Interviewer: The target is the ADF-H domain of mouse twinfilin-2.

Its sequence is: GLAFPLQPEAQRALQQLKQKTVNYIQLKLDLERETIELVHTEPTNVAQLPSRIPRDAARYHFFLYKHTHEGDALESVVFIYSMPGYKCSIKERMLYSSCKSRLLDSVEQDFQLEIAKKIEIGDGAELTAEFLYDEVH

The starting minibinder is: SYEDEFWSYVDFYSNFPERDAELYPKLYKLYKIIERIVKELAESGEDLALLADYEDFYDAASTFLIMVAARMAENKEERARKGIPN

All structures and binding effects here come from computation rather than measurement.

The first variant is F57L, in the binder's third helix, where Phe57 rests against target Ile90. What happens?

Designer: Predicted affinity increases, making this the incumbent. Leu57 still touches Ile90, binder Glu3 and Trp7 now join it, and binder Asp56 reaches target Ser89. The smaller side chain may let its neighbours settle closer.

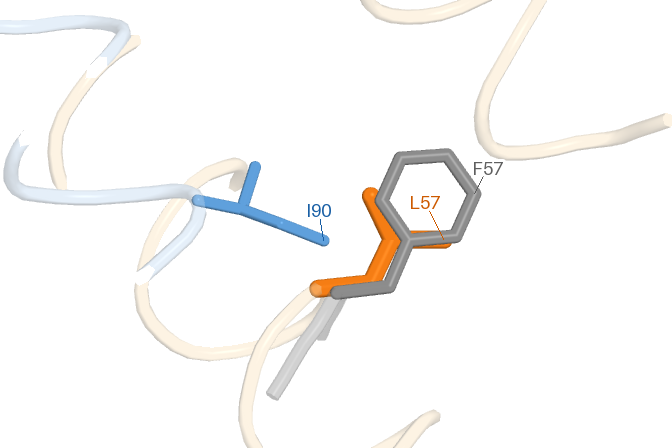
F57L is shown beside target Ile90, with the old side chain gray, the new one orange and target residues blue. In every panel, a dashed line is a polar contact in that particular model; a bond that most other predictions lack is treated as absent in the text.

Interviewer: In the first helix, Glu3 touches target Ile90 and forms a salt bridge with Arg93. What about E3W?

Designer: It ranks far lower, with no reliable bound arrangement. The indole may be too bulky here.

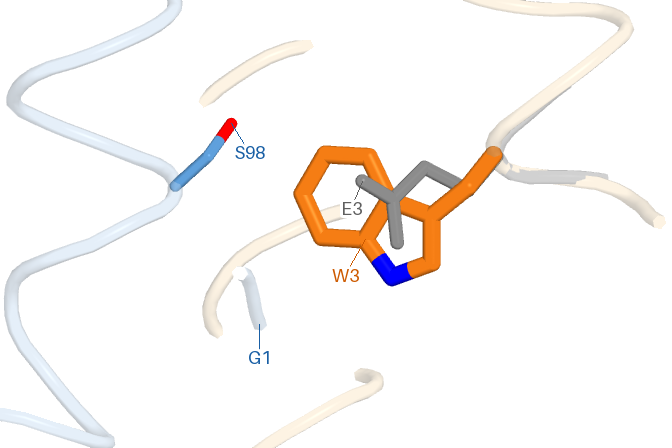
E3W is shown with target Gly1 and Ser98, the old binder superimposed on the new pose.

Interviewer: And L57F with P85N? Leu57 contacts target Ile90, while Pro85, in a loop, has no lasting partner.

Designer: The predicted effect is negative. Phe57 touches Ile90, but the neighbouring contacts that came with leucine disappear, despite gains at binder Tyr13 and Ser14. Given the first variant, position 57 is the likelier cause.

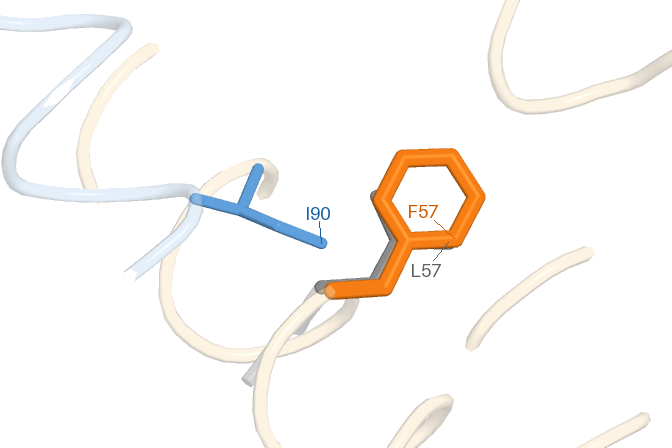
L57F appears beside target Ile90.

Interviewer: Ala60, in the third helix, sits against target Ile90 and Lys91. How does A60Y fare?

Designer: It is predicted to weaken binding greatly, and the binder's placement becomes uncertain. A space that fits a methyl group probably cannot take an aromatic ring.

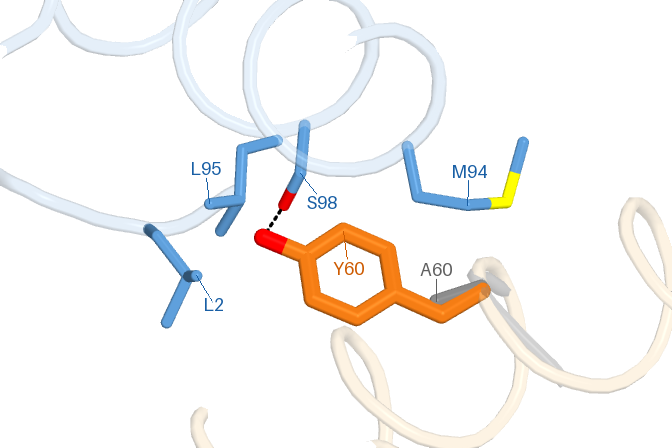
A60Y is shown with target Leu2, Met94, Leu95 and Ser98, the old binder overlaid on the new pose.

Interviewer: What of F6W, where first-helix Phe6 lies against target Ile90 and Met94?

Designer: Predicted affinity decreases sharply, and no convincing complex emerges. Both residues are aromatic, so the fit seems to depend on ring size and shape.

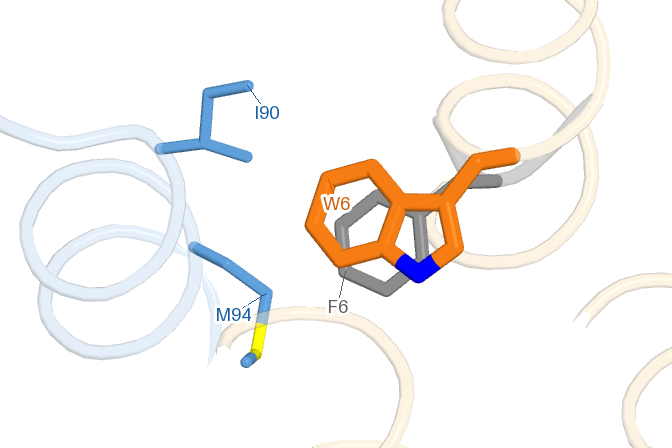
F6W is drawn with target Ile90 and Met94.

Interviewer: Third-helix Asp59 forms a salt bridge with target Lys91. What does D59V do?

Designer: The ranking is essentially unchanged, so the incumbent stays. Val59 leans on Lys91, perhaps trading charge pairing for nonpolar contact. Target Arg102 gains a hydrogen bond from binder Tyr13, but loses its salt bridge with binder Glu74 and lies near the binder's similarly charged Arg71.

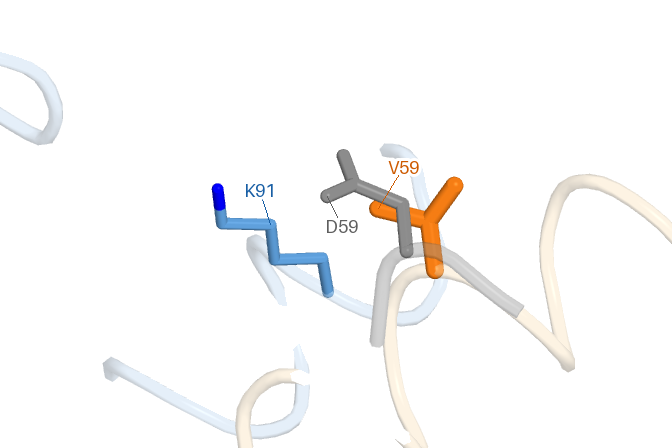
D59V appears next to target Lys91.

Interviewer: How about W7V with E74Y? First-helix Trp7 covers target Ile90, Arg93 and Met94, and third-helix Glu74 pairs with target Arg102.

Designer: The pair ranks far lower and cannot be placed with confidence. Losing a broad nonpolar surface, a salt bridge or both could be responsible.

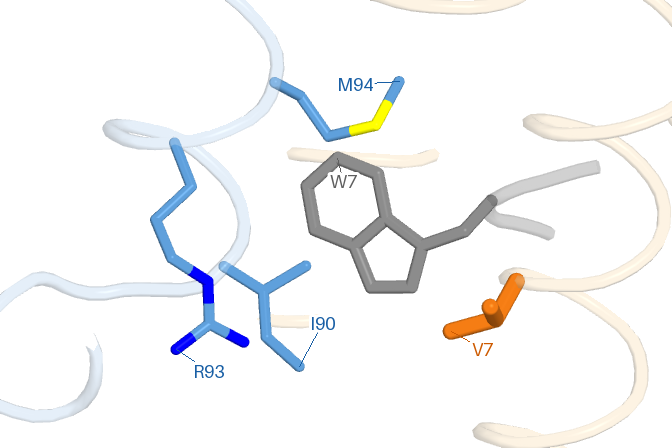
W7V is shown among target Ile90, Arg93 and Met94.

Interviewer: D56S and M67I both lie in the third helix. Asp56 touches target Ser89 and Ile90, hydrogen bonding to the latter's backbone, while Met67 meets target Leu2, Met94 and Leu95. What follows?

Designer: Together they are predicted to weaken binding. Ser56 only grazes Ile90, Ile67 keeps just Leu2, and binder Glu74 loses its salt bridge. Both new side chains may lack reach, though their effects cannot be separated.

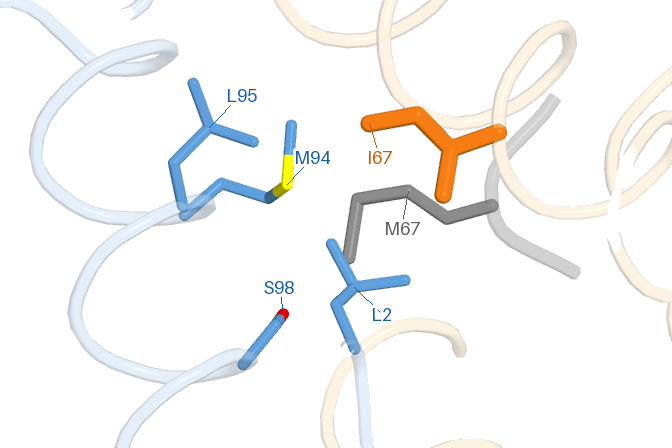
M67I is drawn with target Leu2, Met94, Leu95 and Ser98.

Interviewer: And D20A with R71Q? Neither second-helix Asp20 nor third-helix Arg71 consistently touches the target.

Designer: Predicted affinity increases slightly, and both replacements join the incumbent. Ala20 makes no stable contact, while Gln71 hydrogen bonds to target Arg102. Binder Glu3 and Asp56 lose some contacts around target Ile90. A neutral amide plausibly suits Arg102 better than another positive charge, but neither replacement is assessed alone.

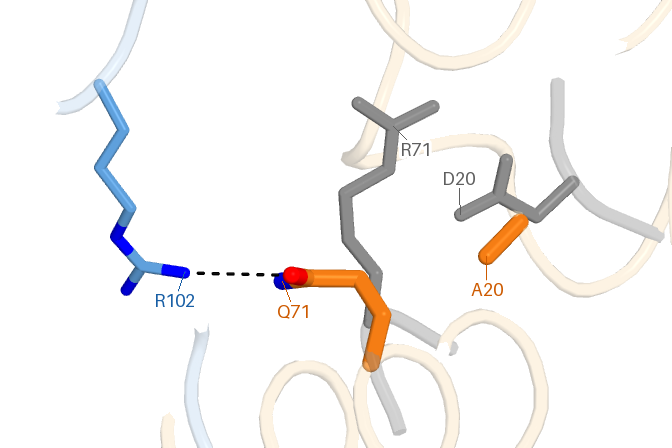
R71Q and D20A are shown with target Arg102.

Interviewer: Third-helix Thr63 and Phe64 both touch target Met94, and Thr63 also meets Lys91. What do T63D and F64K do together?

Designer: The predicted effect is strongly negative, with no dependable binding geometry. Burying charges against nonpolar Met94 is probably costly, though either replacement could dominate.

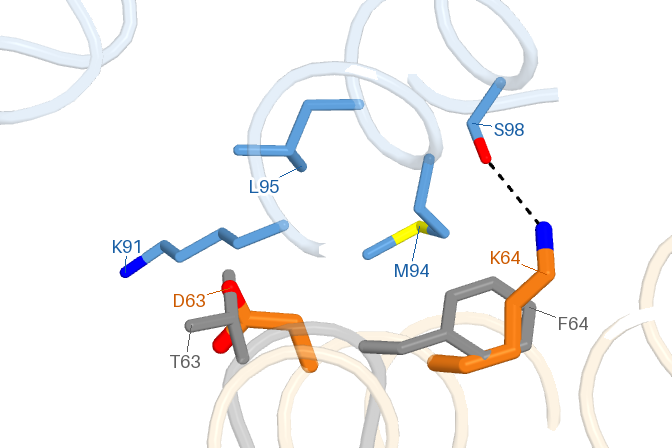
T63D and F64K appear with target Lys91, Met94, Leu95 and Ser98.

Interviewer: First-helix Asp11 has no regular target partner. What about D11F?

Designer: Predicted affinity holds about level, so Asp11 stays. Phe11 merely brushes target Ser97. Binder Ala70 and Glu74 gain contacts with target Leu2 while Gln71 loses its hydrogen bond. Position 11 seems too peripheral for a ring to add much.

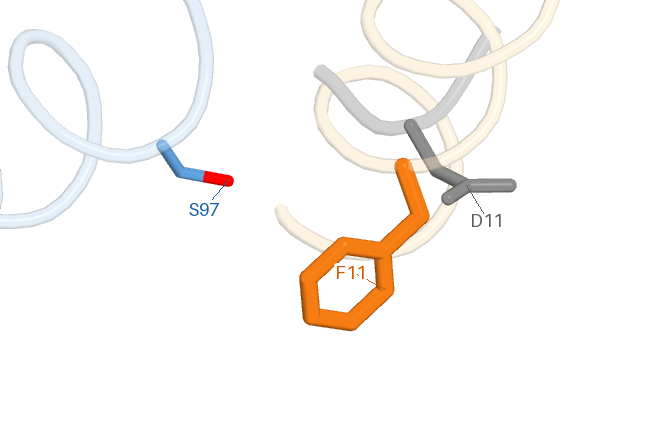
D11F is drawn beside target Ser97.

Interviewer: In the incumbent, Glu3 has only its salt bridge with target Arg93. How does E3L compare?

Designer: It is predicted to strengthen binding and becomes the incumbent. Leu3 gives up the salt bridge and nestles against target Ile90, while binder Ile66 reaches target Leu2. Nonpolar contact apparently pays better here, provided the side chain is less bulky than tryptophan.

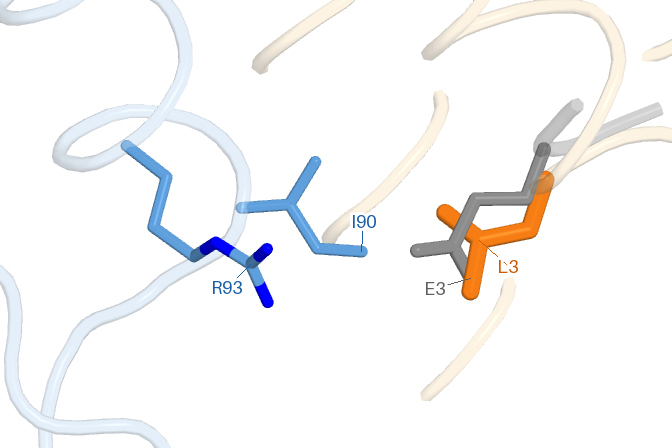
E3L is shown with target Ile90 and Arg93.

Interviewer: First-helix Ser14 hydrogen bonds through its backbone to target Ser101. What does S14H do?

Designer: It ranks slightly lower. His14 touches target Ser97 and Ser98, hydrogen bonding to the latter. Binder Asp56 regains contacts, but Tyr13, Ile66 and Gln71 lose some, suggesting that the ring shifts the binder.

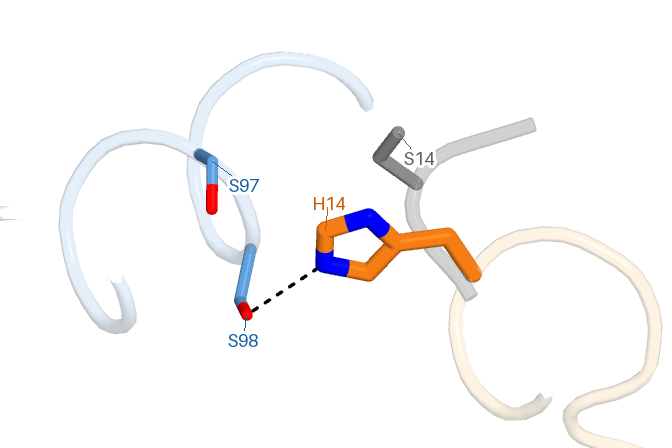
S14H appears with target Ser97 and Ser98.

Interviewer: And S14Y, starting from the same serine and its bond to target Ser101?

Designer: Predicted affinity decreases steeply. Tyr14 lies against target Ser97 and Ser98 and hydrogen bonds to their backbone, and binder Asp56 again gains contacts. However, binder Trp7, Val10 and Tyr13 lose target Ile90, Met94 and Ser98, respectively. This larger ring may pry the first helix away.

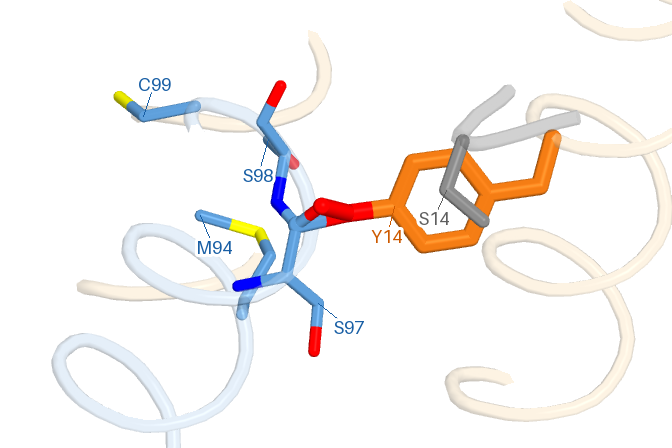
S14Y is drawn with target Met94, Ser97, Ser98 and Cys99.

Interviewer: Which design ranks highest overall?

Designer: The one carrying E3L, D20A, F57L and R71Q. It ranks far higher than the start, with moderate confidence in its predicted interface.

Its sequence is: SYLDEFWSYVDFYSNFPERAAELYPKLYKLYKIIERIVKELAESGEDLALLADYEDLYDAASTFLIMVAAQMAENKEERARKGIPN

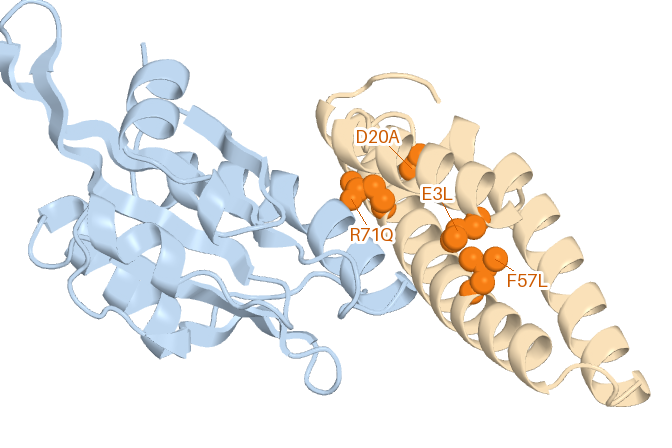
The whole final complex shows the target in pale blue, the binder in pale orange and side chains that differ from the start as orange spheres.

Interviewer: What does this target want from a binder?

Designer: The predictions favor a closely fitted, largely nonpolar face around the target's helical Ile90 and Met94. Binder Phe6 and Trp7 span both. Ile90 is suited by leucines at binder positions 3 and 57 and a small alanine at 60, while binder Val10, Thr63, Phe64 and the long, flexible Met67 surround Met94. At the edge, polar Gln71 and acidic Glu74 on the binder meet target Arg102, and target Lys91 accepts aspartate or valine at binder position 59.

The predictions disfavor tryptophan at binder positions 3 and 6, tyrosine at 60 and rings at 14, especially tyrosine. They also disfavor the paired replacements that put charges at 63 and 64, shorten 56 and 67, or remove Trp7 and Glu74. Extra hydrogen bonds appear worthwhile only when the central packing survives.